Reading a minibinder interface on a UPF0102 protein

The surface this binder covers runs across an exposed strand of the target, with a helical face and neighbouring loops on one side and another helix on the other. The target is UPF0102 protein A2731_02300 from Candidatus Buchananbacteria, possibly a single domain of it, and the binder has 86 residues. Every structure and outcome here is computed, and none has been checked by experiment.

Target sequence: MSNNKKIGKSGERIAKWYFKNRGYQILETNYHTRQGEIDIICKKDMELVFVEVKTRTSTSFGYPEQAINEQKQKHLAEAIEKFVSEYQGQIELIRIDAICIQLNSHGKASIKHFENIIQDTNHNDFEN

Starting binder: NDDDIYIELFKKALKRLRKLEKALKKDDSKEAKELYKFAMTISKPILVLINKYEQKNGKGRPSRQIDYDLTDEELKKIFGDASDDD

Here is the predicted structure of the unmutated complex.
Amino acid sequence: MSNNKKIGKSGERIAKWYFKNRGYQILETNYHTRQGEIDIICKKDMELVFVEVKTRTSTSFGYPEQAINEQKQKHLAEAIEKFVSEYQGQIELIRIDAICIQLNSHGKASIKHFENIIQDTNHNDFEN
Amino acid sequence: NDDDIYIELFKKALKRLRKLEKALKKDDSKEAKELYKFAMTISKPILVLINKYEQKNGKGRPSRQIDYDLTDEELKKIFGDASDDD
């Protein structure tokens, strides 16, 4: 197993634990469609949350603010629509989150969780 | 603005569709099943639209960042408990 696959799997396990520990019910992991993939789908109360997981071993954390380009956003939207069309439970709200997990060389892990990162291509391609 | 008025109308329509879906789900007839499928076909895109609009326009839950450092005990619980046979 490549080192990047081990790191990615570790990050996804931490992300799952993080959401469960905060009271979310995990509905799916690695939900795959023809159009795209969603790393974690979870729910708390009547709010459905779609989570992008990024795992890093460097000190750079630029991903959540800049990494979701127009193509990715379209694929996420299509995958979300497919899941919602099939989901039988009650849903009042939908939210897209990103979670960045940094693994350091001392075996420590830190989390940056970005709630509600919904992006419109014209409004959200720049940070200042 | 004018888009807010339309979104409120969609919210009202969604609420009525949800009530209809609940009622139809209790009915096993072929007609009720077809109507349920149609209602869900309409209501789910409306939900997605409403949430996208509200997030974009700051009416949903606010964006926020939460930082959390995992403890050694938490990491052990996540990864290191291979013999948890209780």
């Amino acid at each position: 197993m490549s080192n990047n696959k081990k790191i990615g799997k570790s990050g996804e396990r931490i992300a799952k634990w993080y959401f469960k520990n905060r009271g979310y019910q995990i509905l799916e992991t690695n939900y795959h469609t023809r159009q795209g993939e969603i790393d974690i789908i979870c729910k708390k109360d009547m709010e459905l949350v779609f989570v992008e997981v990024k795992t890093r071993t460097s000190t750079s954390f630029g991903y959540p603010e800049q990494a979701i380009n127009e193509q990715k956003q379209k694929h996420l939207a299509e995958a979300i629509e497919k899941f919602v069309s099939e989901y039988q439970g009650q849903i009042e709200l939908i939210r897209i989150d990103a979670i960045c997990i940094q693994l350091n060389s001392h075996g420590k892990a830190s989390i940056k969780h970005f709630e509600n990162i919904i992006q419109d291509t014209n409004h959200n391609d720049f940070e200042n | 603005n004018d888009d807010d008025i339309y979104i409120e109308l969609f919210k009202k329509a969604l609420k009525r569709l949800r009530k209809l879906e609940k009622a139809l789900k209790k009915d096993d007839s072929k007609e009720a099943k077809e109507l349920y499928k149609f209602a869900m076909t309409i209501s789910k895109p409306i939900l997605v639209l409403i949430n996208k609009y509200e997030q974009k326009n700051g009416k949903g839950r606010p964006s926020r960042q939460i930082d959390y450092d995992l403890t050694d005990e938490e990491l052990k619980k996540i990864f290191g408990d291979a013999s948890d046979d209780d």

The binder's second helix lies against the target's helical face, its strand pairs with the exposed strand, and its third helix rests near the target's Ile14 and Trp17. Each trial mutates the running best, which is initially this starting binder.

Trial 1. How does Y36F with I66Y fare against the running best?

Prediction: About equally. On the binder's strand, Tyr66 keeps the isoleucine's contacts with target His113 and Glu115 and adds a hydrogen bond to the glutamate. Position 36, in the second helix, is peripheral either way. The pose shifts and binder Lys44 loses contacts, which may offset the gain.

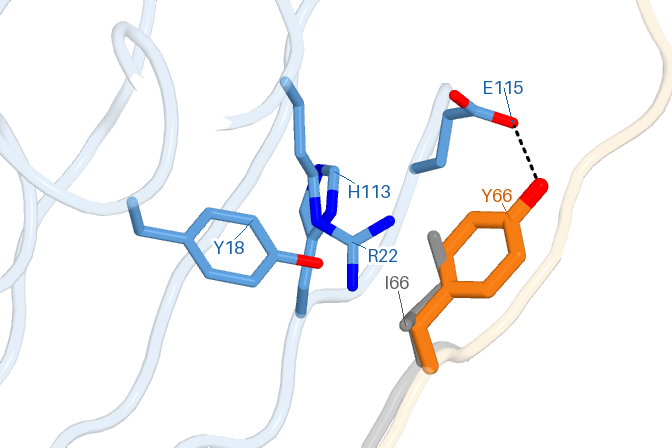
I66Y near target His113 and Glu115, with the old side chain gray, the new one orange and target residues blue. Here and below, any dashes link polar atoms that lie close in one sampled model; some don't hold up in repeat predictions, and the text doesn't count them.

Trial 2. Which binds more strongly, the running best or a variant with R18Q and Y68I?

Prediction: Neither; they look equivalent. Gln18, in the binder's first helix, gains hydrogen bonds to target Gln90 and Ile91. On the strand, Ile68 keeps its backbone pairing but trades the tyrosine's packing on target Trp17 and Ile111 for Tyr18. Gains and losses may cancel.

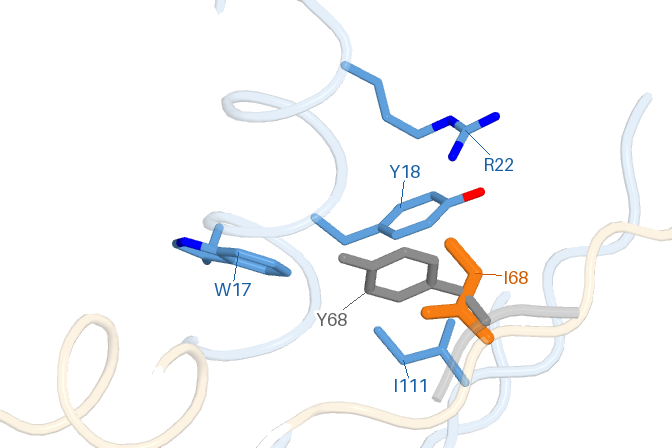
Y68I with target Trp17, Tyr18 and Ile111.

Trial 3. Does D67L with Y68L favour binding or disfavour it?

Prediction: It disfavours it. Binder Leu67 packs on target Lys112 but cannot form the aspartate's salt bridge, while Leu68 exchanges target Trp17 for Tyr18. The pose shifts, loosening binder Lys44. The contacts do not single out either mutation as the cause.

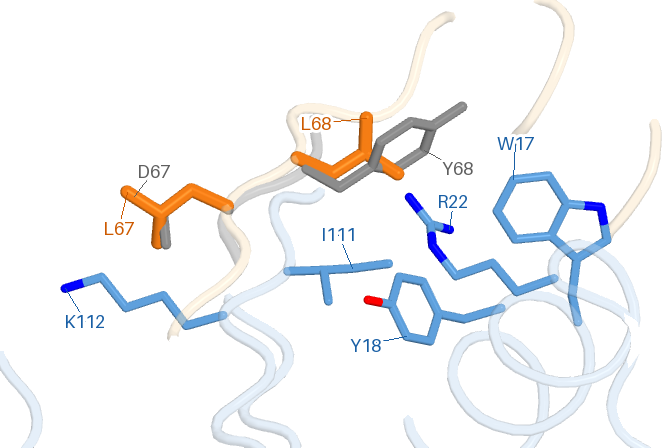
Y68L and D67L with target Trp17, Tyr18, Ile111 and Lys112.

Trial 4. How does N51T with Q55M fare?

Prediction: Far better. Both sit in the binder's second helix. Thr51 packs on target Ile94, as the asparagine does. Position 55 gives up a hydrogen bond to target Asn116, and the methionine settles against target Gln73, Leu76, Ala77 and Ile96. A flexible, nonpolar side chain plausibly suits this largely hydrophobic patch, although the two mutations arrive together. Both are carried forward in the new running best.

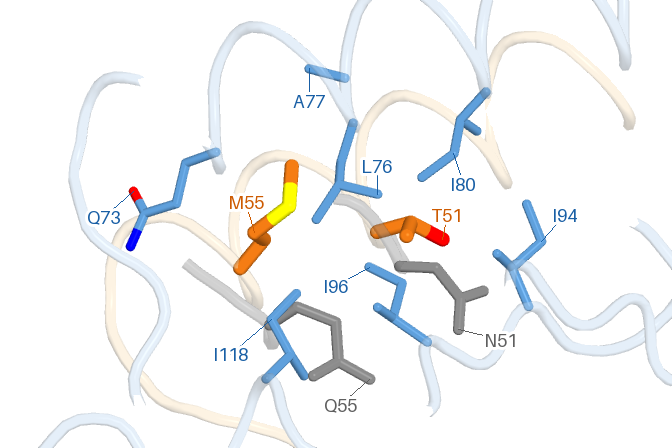
Q55M and N51T with target Gln73, Leu76, Ala77, Ile94 and Ile96, the old binder laid onto the new pose.

Trial 5. Rank M40H with G58L against the running best: which binds more strongly?

Prediction: The running best. His40, in the binder's second helix, packs on target Gln90 just as methionine does, and Leu58 adds packing on target Ile118. These contacts do not explain the decline, though the binder's loop may miss the flexibility of glycine.

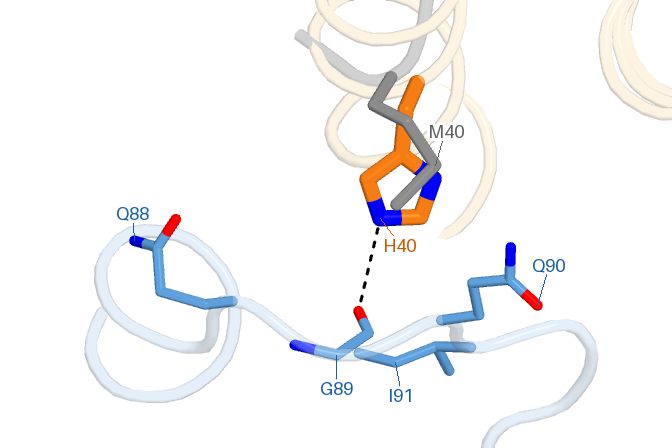
M40H beside target Gln88, Gly89, Gln90 and Ile91.

Trial 6. Does L47I with D69N help binding or hinder it?

Prediction: Neither, it seems. Ile47, in the binder's second helix, covers target Ile91, Glu92 and Ile94 as leucine does, so either hydrophobic shape appears to fit. Strand position 69 only grazes the target, with or without its charge.

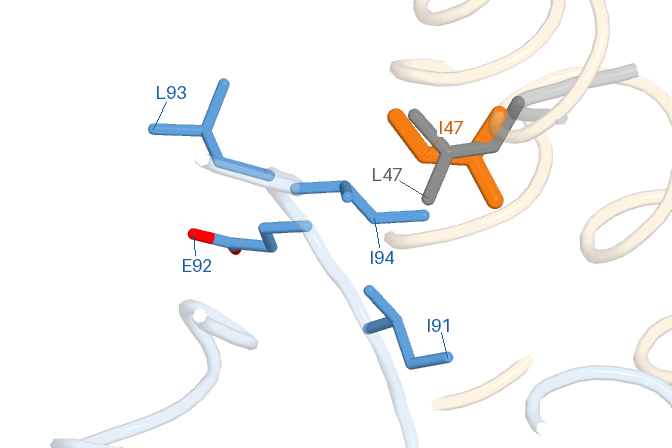
L47I against target Ile91, Glu92, Leu93 and Ile94.

Trial 7. How does E74D with D86N compare with the running best?

Prediction: It fares about equally. The shorter Asp74, in the binder's third helix, still reaches target Trp17. Position 86, at the tip of the binder's tail, makes no lasting contact in either form.

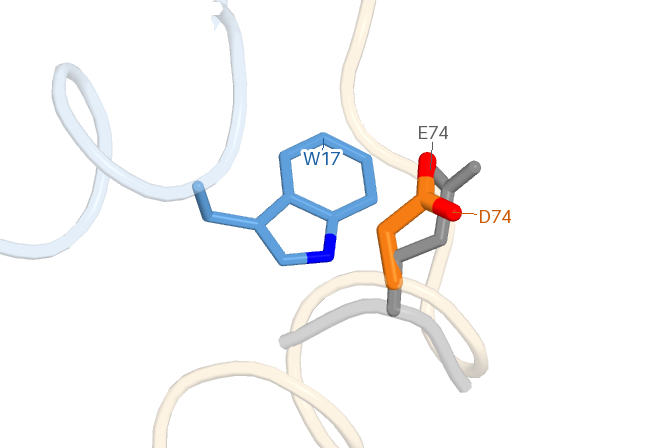
E74D next to target Trp17.

Trial 8. Which is the stronger binder, the running best or the variant with Q65W and F79D?

Prediction: They look equivalent. Trp65 extends the binder strand's packing from target Phe114 to Tyr63 as well. In the third helix, Asp79 abandons the phenylalanine's contacts with target Ser10, Arg13 and Ile14. An aromatic gain may balance an aromatic loss, so we cannot call Phe79 dispensable.

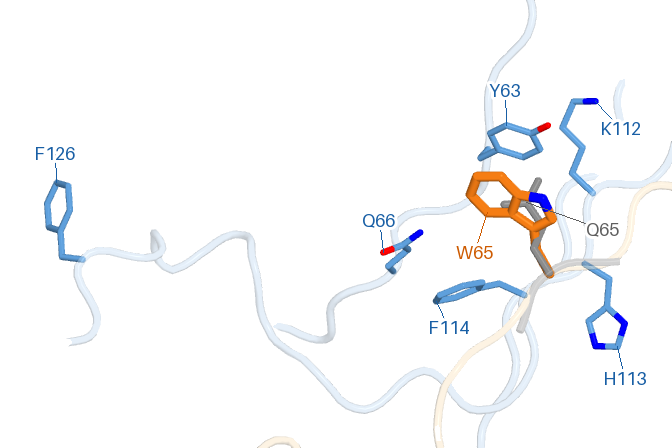
Q65W near target Tyr63 and Phe114.

Trial 9. Is binding favoured or disfavoured by Q65M with L75R?

Prediction: Neither. Binder Met65 rests on target Phe114 much as glutamine does. Arg75, in the third helix, replaces the leucine's packing on target Lys108 and Ala109 with a hydrogen bond to the backbone of Gly107, apparently an even exchange.

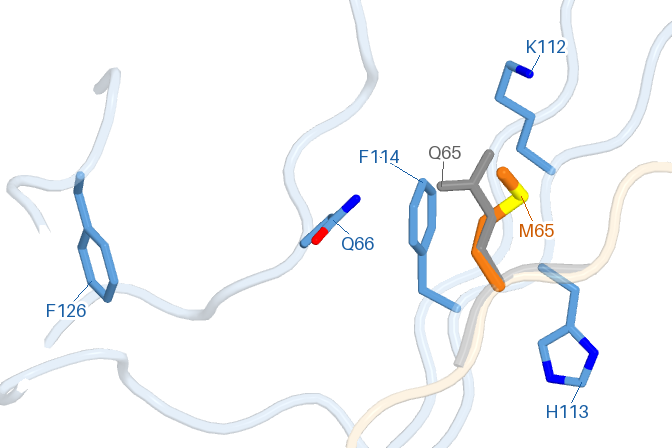
Q65M beside target Lys112, His113 and Phe114.

Trial 10. How does G60D with Q65D fare?

Prediction: Far worse. Binder Asp65 still touches target Phe114, and loop position 60 has no stable contact before or after. Yet the pose shifts, and the binder's first helix loses contacts with target Gln90, Ile91 and Glu92. Perhaps the loop needs its glycine, or aspartate, a poor strand former, unsettles the pairing.

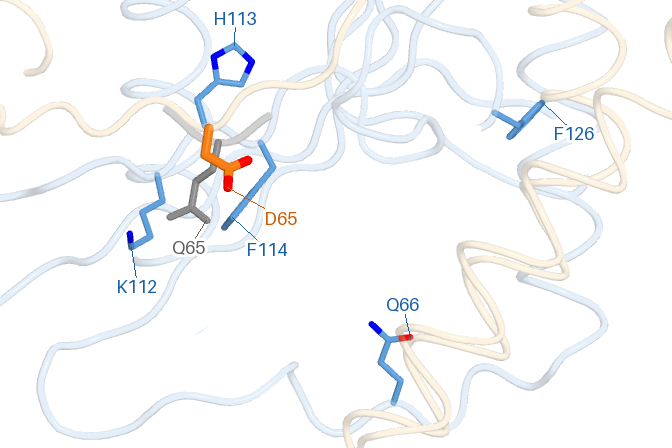
Q65D with target Gln66, Phe114 and Phe126.

Trial 11. Which ranks higher for binding, M55Q with R64K or the running best?

Prediction: The running best. Back as glutamine, binder position 55 loses its packing on target Gln73, Leu76, Ala77 and Ile96. Binder Lys64 keeps the strand pairing with target Glu115 but lacks the arginine's salt bridge. The decline fits a need for nonpolar packing at 55, though both mutations remove something.

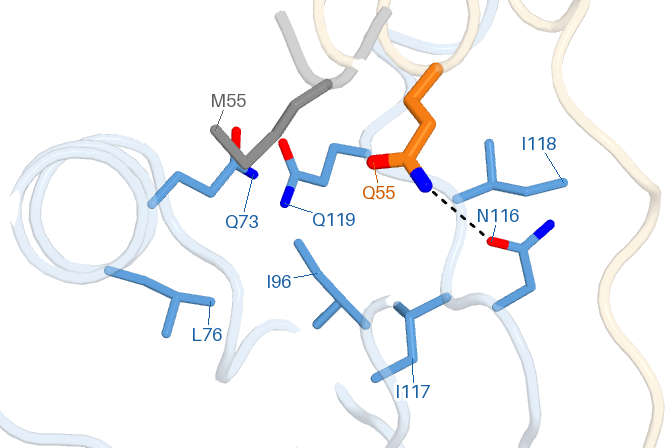
M55Q near target Gln73, Leu76, Ile96 and Asn116.

Trial 12. Does R18I with D84F favour binding or disfavour it?

Prediction: It favours it. In the binder's tail, Asp84 has no steady partner, whereas Phe84 packs on target Leu103, Gly107 and Lys108. Ile18, in the first helix, keeps the arginine's packing on target Glu92 but loses its hydrogen bond to the Ile91 backbone. An aromatic anchor for the tail is the likelier explanation, though neither mutation is tested alone. Both join the running best.

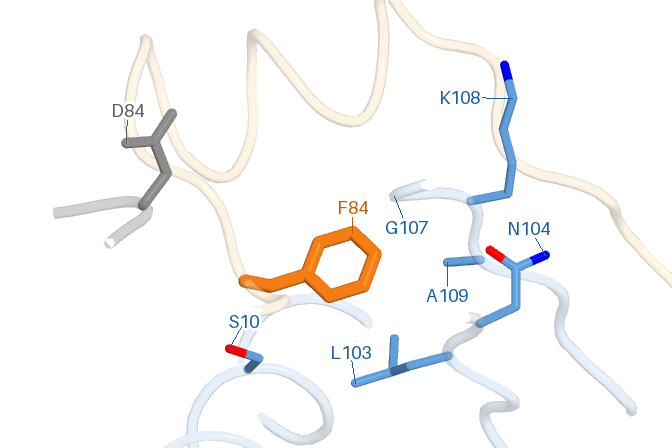
D84F with target Leu103, Gly107 and Lys108, the old binder laid onto the new pose.

Trial 13. How does I66K with K77E fare against this running best?

Prediction: About equally. Binder Lys66 forms a salt bridge with target Glu115, but binder Arg64 loses its own, so the glutamate seems merely to change partners. Lys66 also gives up packing on target His113. Glu77, in the binder's third helix, only brushes target Trp17.

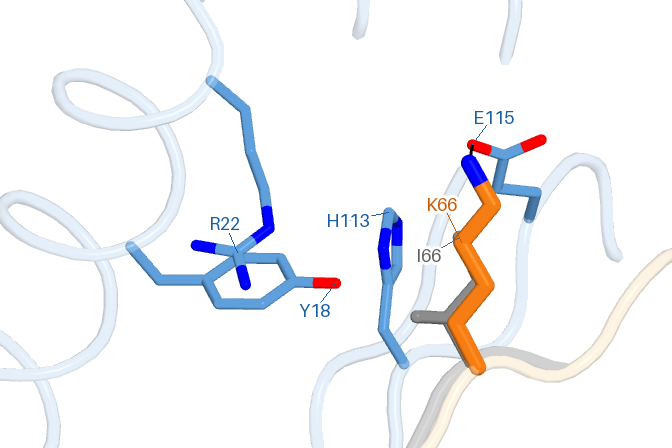
I66K near target His113 and Glu115.

Trial 14. Which binds more strongly, I66K with S83Y or the running best?

Prediction: Neither stands out. Target Glu115 again switches from binder Arg64 to Lys66. In the tail, Tyr83 reaches target Ile7 and Gly107, where serine holds nothing, and hydrogen-bonds to the glycine's backbone. More tail contacts do not automatically improve the modelled binding.

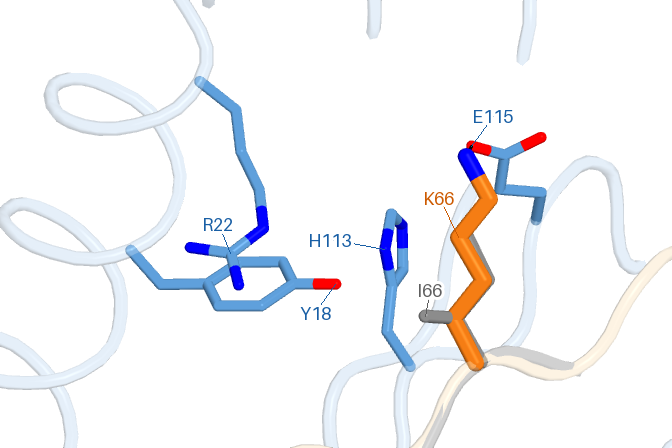
I66K with target Tyr18, Arg22, His113 and Glu115.

Trial 15. Does N57T with D67V strengthen binding or weaken it?

Prediction: Neither, it seems. Thr57, at the end of the binder's second helix, just skims target Gln119. Val67 replaces the salt bridge to target Lys112 with packing. That bridge therefore looks optional, and its loss alone is unlikely to explain trial 3; valine may also suit a strand better than leucine.

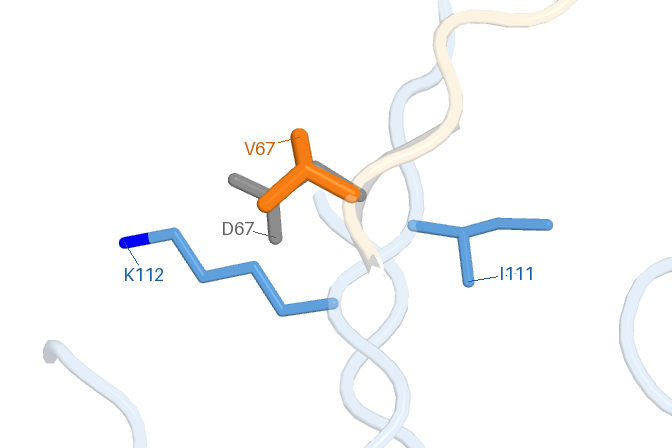
D67V beside target Ile111 and Lys112.

Trial 16. How does L14E with K44I fare?

Prediction: Far worse. Lys44, in the binder's second helix, packs on target Val84 and hydrogen-bonds to the backbone of Tyr87 and Gly89. Isoleucine cannot make those bonds and loses contact altogether. Binder Leu14 hardly meets the target, but a charge there might disturb the binder's own helix packing. The pose shifts, and either mutation could be responsible.

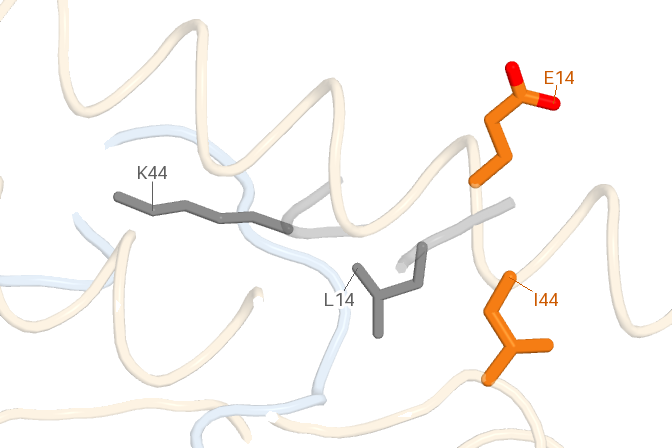
K44I and L14E, the old binder laid onto the new pose, with no target residue near enough to draw.

Trial 17. Rank L47K with D69P against the running best: which binds more strongly?

Prediction: The running best, by a wide margin. Binder Leu47 packs along target Ile91 through Ile94, whereas lysine scarcely reaches them, and the pose shifts. Charge probably suits this hydrophobic patch poorly. Pro69 remains marginal to the interface, but could distort the binder's strand between its paired positions 68 and 70.

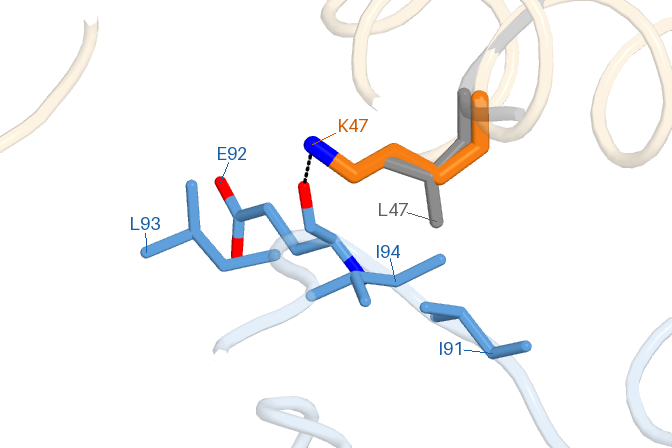
L47K with target Ile91, Glu92, Leu93 and Ile94.

Trial 18. Is binding helped or hindered by N57T with R64K?

Prediction: Neither. Binder Thr57 makes no persistent contact, and Lys64 loses the salt bridge to target Glu115 while keeping its backbone pairing. This tolerance points to M55Q as the main cause of the decline in trial 11, although binder Met55 sheds some packing here without evident cost.

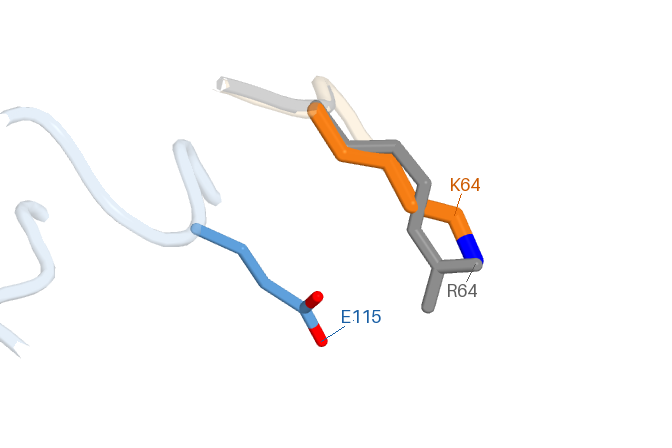
R64K beside target Glu115.

Trial 19. How does I66Y with D69Q fare?

Prediction: About equally. Binder Tyr66 hydrogen-bonds to target Glu115, and Gln69 gains a hydrogen bond to the backbone of target Ala109. Binder Arg64 again loses its salt bridge, so the new bonds may only compensate.

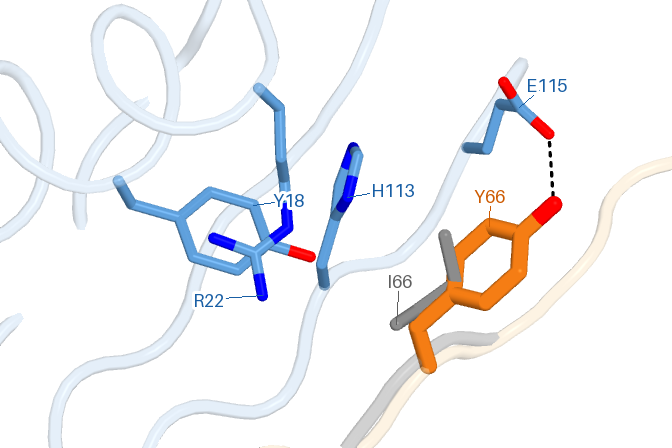
I66Y near target Arg22, His113 and Glu115.

The best design overall is the one from trial 12, carrying R18I, N51T, Q55M and D84F. It is predicted to bind far better than the start, and its interface is modelled with confidence.

Final binder: NDDDIYIELFKKALKRLIKLEKALKKDDSKEAKELYKFAMTISKPILVLITKYEMKNGKGRPSRQIDYDLTDEELKKIFGDASFDD

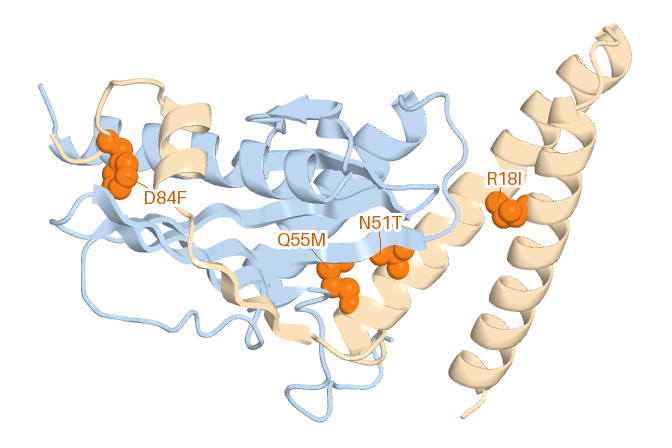
The final complex, with the target pale blue, the binder pale orange and side chains that differ from the start as orange spheres.

What does this target want from a binder? The predictions favour nonpolar side chains along the binder's second helix: methionine at 55 against target Leu76 and Ala77, and leucine or isoleucine at 47 against target Ile91 and Ile94. The best design also has Thr51 on target Ile94, Lys44 bonding to the target's loop backbone, and Phe84 anchoring the tail on target Leu103.

They also favour preserved backbone pairing, from binder positions 64, 66, 68 and 70 to target Glu115, His113, Ile111 and Ala109. Side chains along this strand are often exchangeable, and individual salt bridges seem optional. Binder Tyr68, Leu70, Ile78 and Phe79 supply hydrophobic cover around target Ile14 and Trp17.

The changes to avoid come from paired mutations, so each remains a suspect only: glutamine at binder position 55, charge at 14 or 47, loss of Lys44, aspartate at 65, proline at 69, and replacement of the loop glycines at 58 and 60. The pairing of leucines at 67 and 68, and histidine at 40, also belong to designs with weaker predicted binding.